Client: How can a small protein cover an exposed hydrophobic patch while accommodating the charges around it? My target is shikimate dehydrogenase (NADP(+)) from Planctomycetota.

Target sequence: MTSPALQEIIALLGCPAAGNPAQYLFERAFEAAGLDWRFLTLDVTPDRLADAINGANAMGFRGCLLSGPLRAAALPMVASSSPAATFSAAVSLIQPQPSGLMGHMTDGRGAVEALRAHIDPANAHVLIIGAGAAARATAVELSLARVAQILVCDRTPDRAASLVASLQALDGAPAAVLQWDASAEVPPQVGIVIFAVPASGPKPAVALTGIRSDLVVADFALVTQPSPVVAYAIKHGACAIDGLEIHCEKTAIDFQTLTGIEPDTDLLREALDEFLNA

Starting minibinder: KSFADILKNIDFSKETKEKILSFFKEKFGDDDDDDDDDDDEKIKEIAEALKEALKDNPDDLHYFSIQFLIYSPPEKLPKAKEFLKGLTKSIEKD

Consultant: The target offers nonpolar surface at P83, L144 and L170, alongside positive R109 and R146 and negative D171. The 94-residue binder meets it mainly through helix 4. Every structure and binding outcome we discuss is a computational prediction, not a measurement.

Client: What does P58E/L77T do? Binder P58 hydrogen-bonds through its backbone to target R146, while L77, in helix 5, has no steady contact.

Consultant: It ranks worse, so the starting design stays. E58 forms a salt bridge with R146, and binder H62 gains a hydrogen bond to that arginine. These contacts don't explain the loss, and either mutation could be responsible.

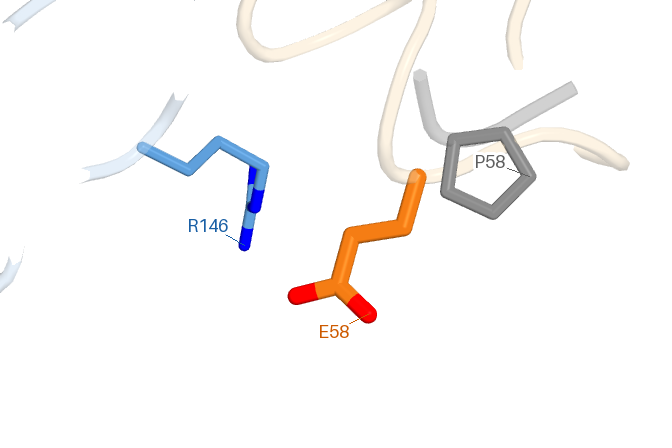
P58E beside target R146, with the old side chain gray, the new one orange and target residues blue. Dashes in these pictures mark polar contacts in a single prediction; only those that persist from model to model count as bonds in the text.

Client: And I66V/Q67F/L77W? In binder helix 4, I66 lies against target L144 and G172, and Q67 against P83.

Consultant: That is a large predicted loss, with no reliable placement of the binder. Valine may leave a gap, or the aromatic rings may crowd their neighbours, but the effects can't be separated.

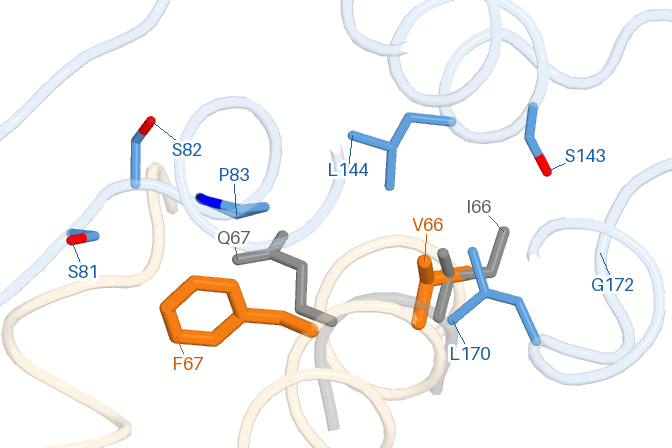
I66V and Q67F near target P83, L144 and G172.

Client: What about N9P/L69V/K81L? Binder N9 grazes target S80, L69 rests on L170 and D171, and K81 pairs with D171 while hydrogen-bonding to the A169 backbone.

Consultant: This variant ranks far worse, and its position on the target is uncertain. Proline could disturb helix 1, valine has less reach than leucine, and L81 cannot make lysine's polar contacts. Any of these might contribute.

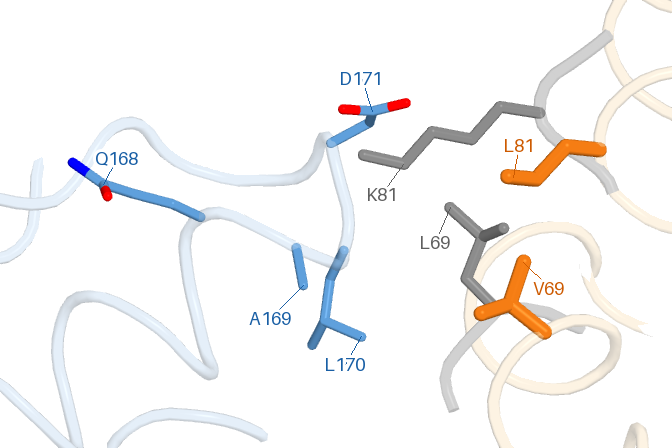
L69V and K81L laid onto the earlier design's pose, near target A169, L170 and D171.

Client: How does Y63R/Y71F fare? Binder Y63 touches target L144, while Y71 covers P83 and T86 and hydrogen-bonds to the S81 backbone.

Consultant: It is predicted to improve binding and becomes the best design so far. R63 still touches L144. F71 gives up the hydrogen bond but contacts S82, P83 and T86. Binder I70 now reaches target F87, though H62 loses its bond to the L144 backbone. A ring without the hydroxyl may settle better on this patch, but neither mutation is tested alone.

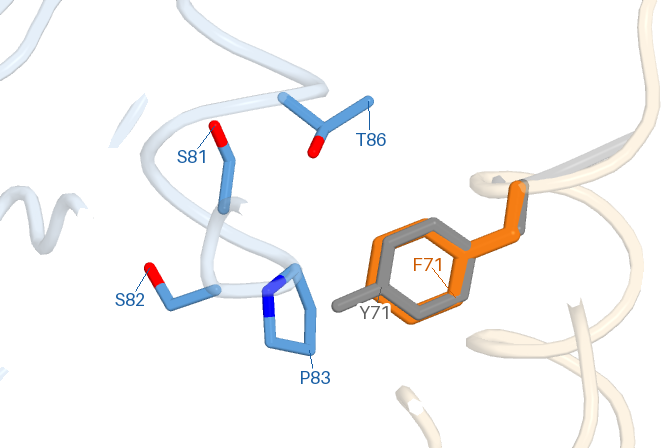
Y71F beside target S81, S82, P83 and T86.

Client: From there, what happens with I70V/K89E? Binder I70 sits among target P83, T86, F87 and L170; K89 has no stable partner on the target.

Consultant: The ranking is essentially unchanged, and neither mutation is kept. V70 touches the same residues and E89 stays out of contact, suggesting that a slightly smaller branched side chain fits in this setting.

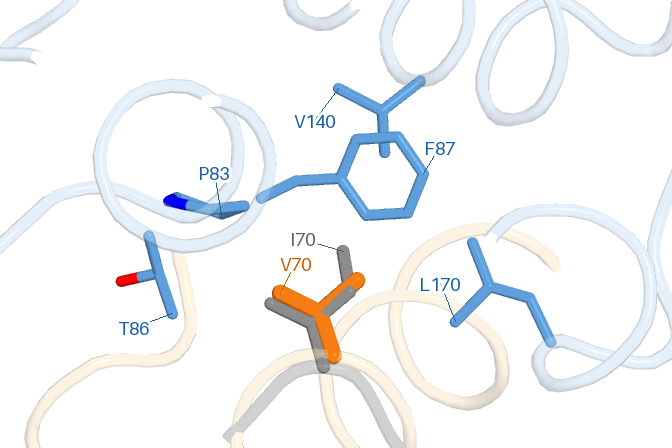
I70V among target P83, T86, F87 and L170.

Client: And H62K/L69K? Binder H62 lies against target L144 and R146 and hydrogen-bonds to the S143 backbone. L69 contacts L170 and D171.

Consultant: The pair is expected to hurt. K69 gains a salt bridge to D171 and a hydrogen bond to the L170 backbone, but K62 puts positive charge beside R146. Binder R63, I66 and K81 also lose some packing. Repulsion and a looser fit probably outweigh the new polar contacts.

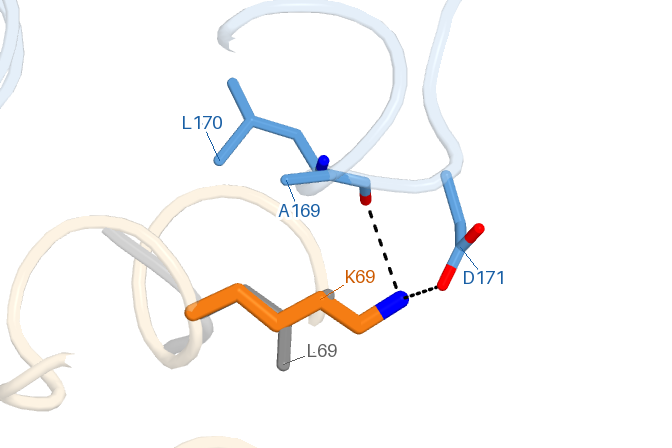
L69K beside target A169, L170 and D171.

Client: What about K8A/D11E/D37N/S65R? None of these binder residues holds a steady target contact. K8 is in helix 1, S65 in helix 4, and both aspartates are in loops.

Consultant: It is a predicted gain, and all four mutations carry forward. E11 rests on target P83 and forms a salt bridge with R109. R65 just brushes D171, while A8 and N37 remain out of contact. Glutamate's extra reach is a plausible explanation, although this variant doesn't isolate it.

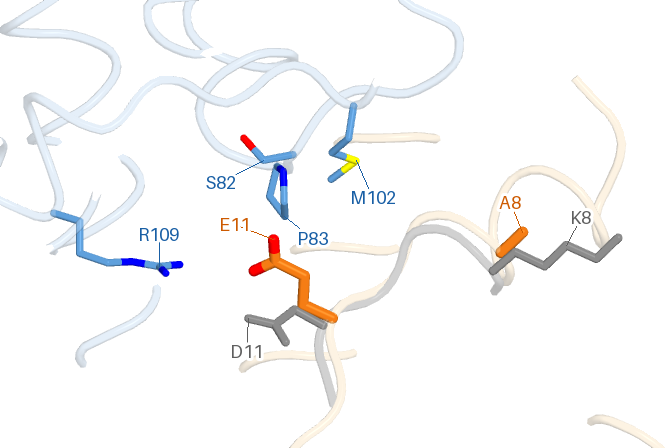
D11E and K8A, with target P83, M102 and R109.

Client: How about D59E/S72V/T88V? Binder D59 forms a salt bridge with target R146. S72, in a loop, and T88, in helix 5, make no lasting contact.

Consultant: This ranks better and becomes the best design so far. E59 keeps the bridge, and neither valine engages the target. Binder R65 now lies against D171 and forms a salt bridge, while H62 switches its hydrogen bond from the S143 backbone to that of L144. Binder P58 loses its bond to R146, and I66 its contact with L170. The helix may sit a little differently, but which mutation helps is unclear.

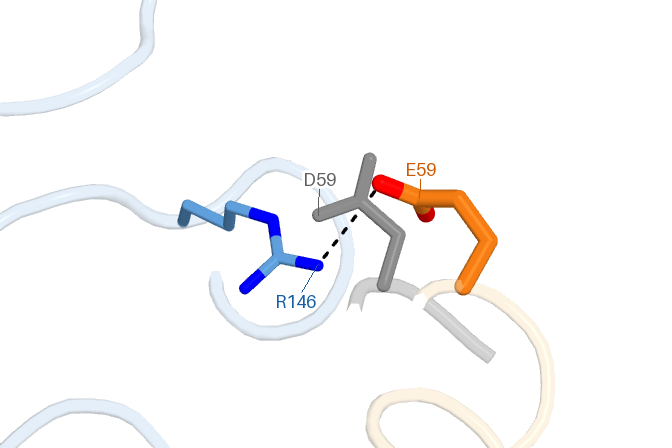
D59E beside target R146.

Client: What does I10V/L77Q do? Binder loop residue I10 has no steady target contact, and L77 only skims target A169.

Consultant: It is predicted to impair binding. V10 and Q77 sit much as before relative to the target, but binder R65 loses its packing and salt bridge with D171, and I66 trades target S143 for L170. New contacts from binder H62 and K81 apparently don't compensate. The original hydrophobic residues may support the binder's own shape.

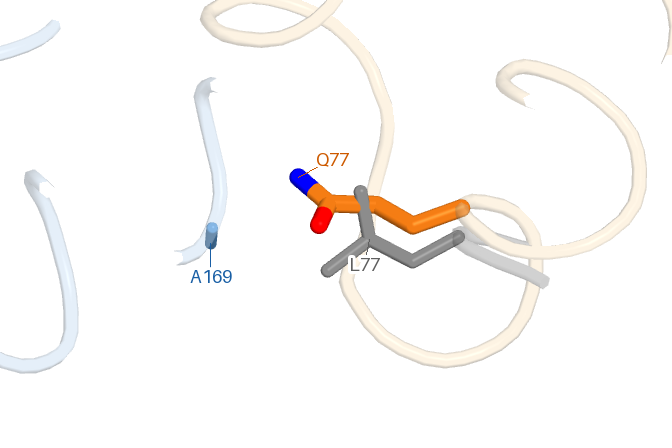
L77Q near target A169.

Client: And I10V/D39S/L77Q? It adds a change at binder D39, a loop residue without a steady target partner.

Consultant: This also ranks worse than the best design so far. S39 stays out of contact, and binder R65 again loses its bridge to D171, bonding to that residue's backbone instead. The repeat points toward I10V, L77Q or both.

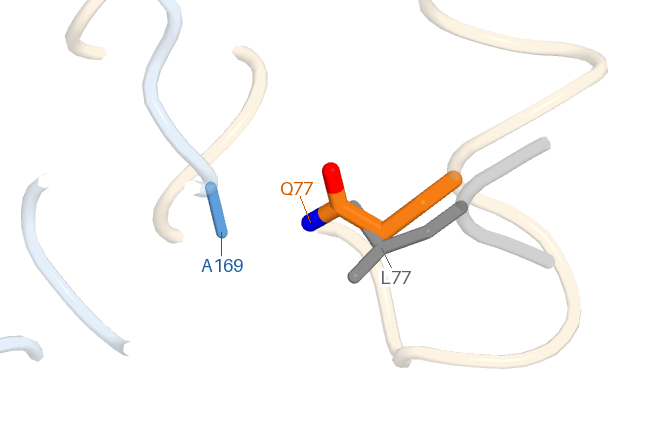
L77Q in this variant, with target A169.

Client: What about R65H/L69N? Binder R65 pairs with target D171, and L69 leans on L170.

Consultant: The predicted loss is large, and no dependable binding geometry emerges. Histidine is shorter than arginine and mostly neutral, while asparagine is a polar partner for leucine, so both contacts may suffer.

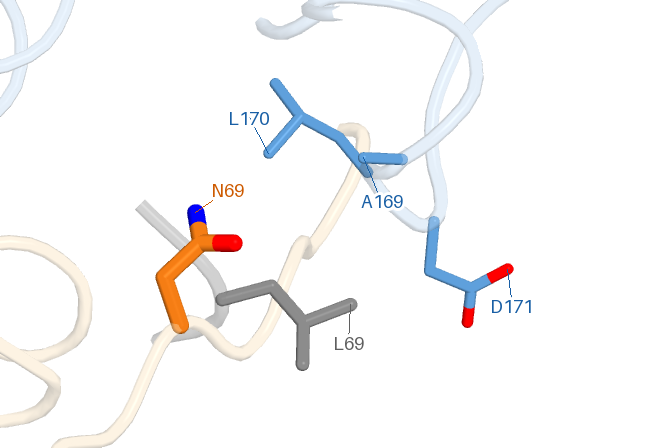
L69N laid onto the earlier design's pose, beside target A169, L170 and D171.

Client: How does E11K/L69M/I70V fare? Binder E11 contacts target P83 and R109, L69 touches L170, and I70 spans P83, T86, F87 and L170.

Consultant: It ranks far worse. K11 brings positive charge close to R109. M69 keeps L170, V70 loses it, and binder L77 settles against A169. Since I70V is tolerated in an earlier variant, the charge reversal is the leading suspect, though the changes at 69 and 70 could interact.

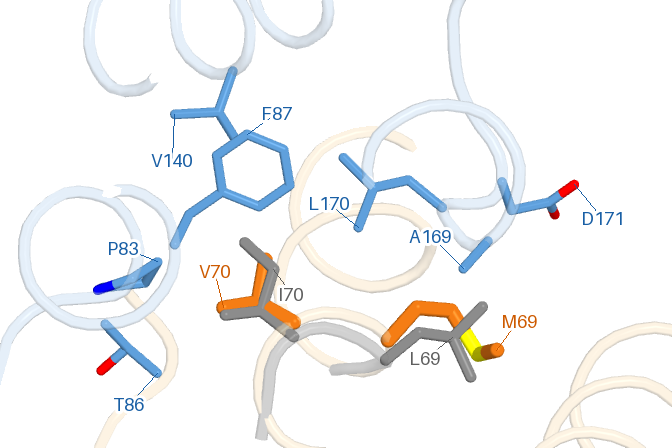
I70V and L69M near target P83, T86, F87 and L170.

Client: And E11Q/P58A/I66E/F71Q? Binder E11 bridges to target R109, P58 grazes R146, I66 contacts S143, L144 and G172, and F71 covers P83 and T86.

Consultant: This is expected to hurt greatly, and the binder can't be placed with confidence. Burying a charge at 66 is probably costly, as may be losing the ring at 71 and the charge at 11.

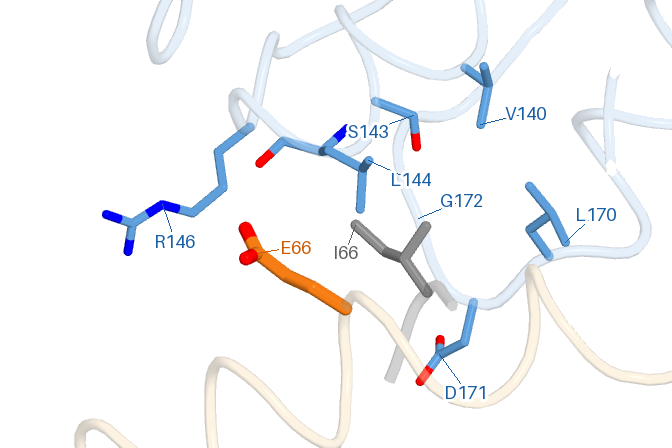
I66E among target S143, L144, L170 and G172.

Client: What happens with R63K/R65W/L77F? Binder R63 rests on target L144, R65 pairs with D171, and L77 lightly touches A169.

Consultant: It is a large predicted loss, with no trustworthy pose to inspect. Tryptophan cannot form the salt bridge, and the added rings may be hard to accommodate, but the cause remains open.

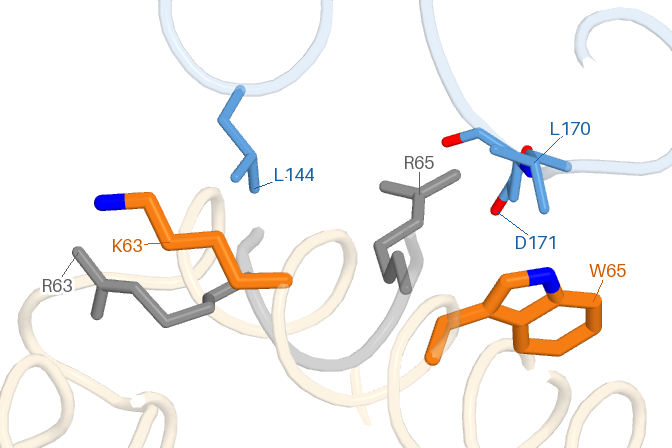
R65W and R63K laid onto the earlier design's pose, near target L144, L170 and D171.

Client: How about N9M/E11I/E59Y/R65Y? Binder N9 brushes target S80, S81, P83 and M102. E11, E59 and R65 form salt bridges with R109, R146 and D171, respectively.

Consultant: The variant ranks worse. M9 lies on S80 and I11 on P83. Y59 rests on R146 and hydrogen-bonds to target R116, while Y65 hydrogen-bonds to D171. Contact persists, but it seems not to replace the lost charge pairs.

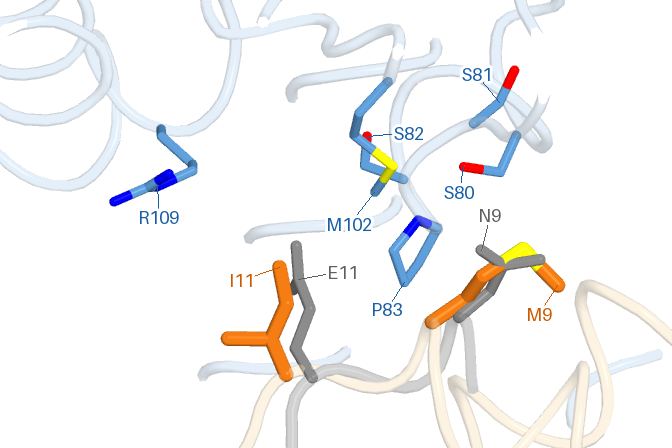
N9M and E11I near target S80, P83 and R109.

Client: And N9Q/H62W? Binder N9 has those same glancing contacts, while H62 lies against target L144 and R146 and bonds to the L144 backbone.

Consultant: Predicted binding is about the same, so the best design so far stays. Both new residues keep the old contacts. Like histidine, tryptophan offers a flat ring and an NH donor, which may explain the tolerance.

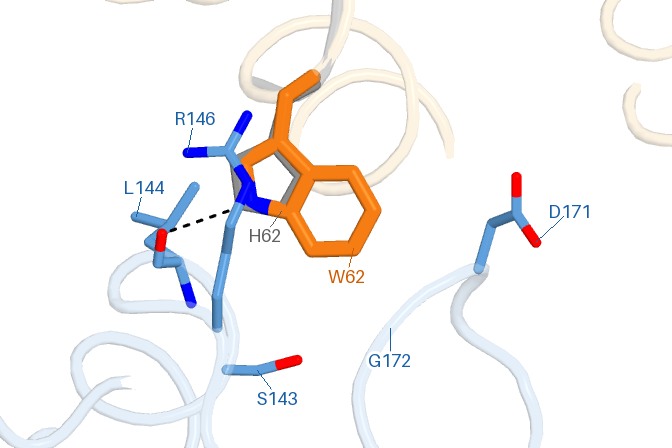
H62W beside target S143, L144 and R146.

Client: Which design is best overall?

Consultant: The one carrying K8A/D11E/D37N/D59E/Y63R/S65R/Y71F/S72V/T88V. It ranks far better than the start, and its interface is predicted with confidence.

Final sequence: KSFADILANIEFSKETKEKILSFFKEKFGDDDDDDDNDDDEKIKEIAEALKEALKDNPEDLHRFRIQFLIFVPPEKLPKAKEFLKGLVKSIEKD

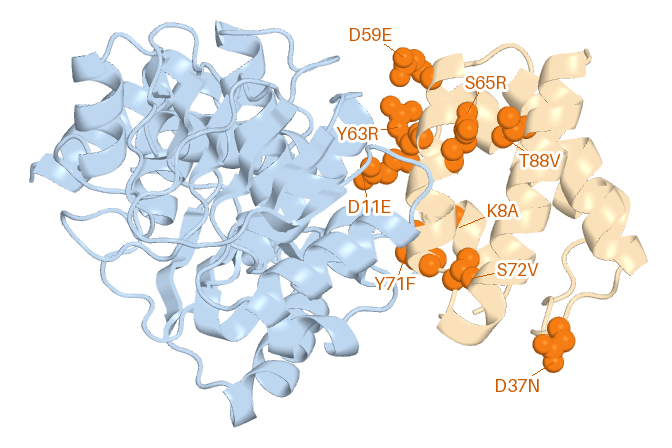
The final complex, with the target pale blue, the binder pale orange and side chains that differ from the start as orange spheres.

Client: So what does this target want from a binder?

Consultant: The predictions favor a nonpolar centre on binder helix 4: I66 against target L144 and G172, L69 against L170, isoleucine or possibly valine at 70 over P83, T86 and F87, and F71 on P83 and T86. Binder R63 and Q67 add packing, as do K81 and L84 from helix 5. Position 62 suits a ring that can donate a hydrogen bond.

Around that centre, they favor long side chains of complementary charge: binder E11 for target R109, E59 for R146, and R65 for D171. Because the mutations come in groups, these individual preferences are inferences. The predictions argue against lysine beside either target arginine, polar replacements in the centre, and trading the charge pairs for neutral contacts. Every variant replacing binder L77 also ranks worse, so even a residue with little target contact deserves caution.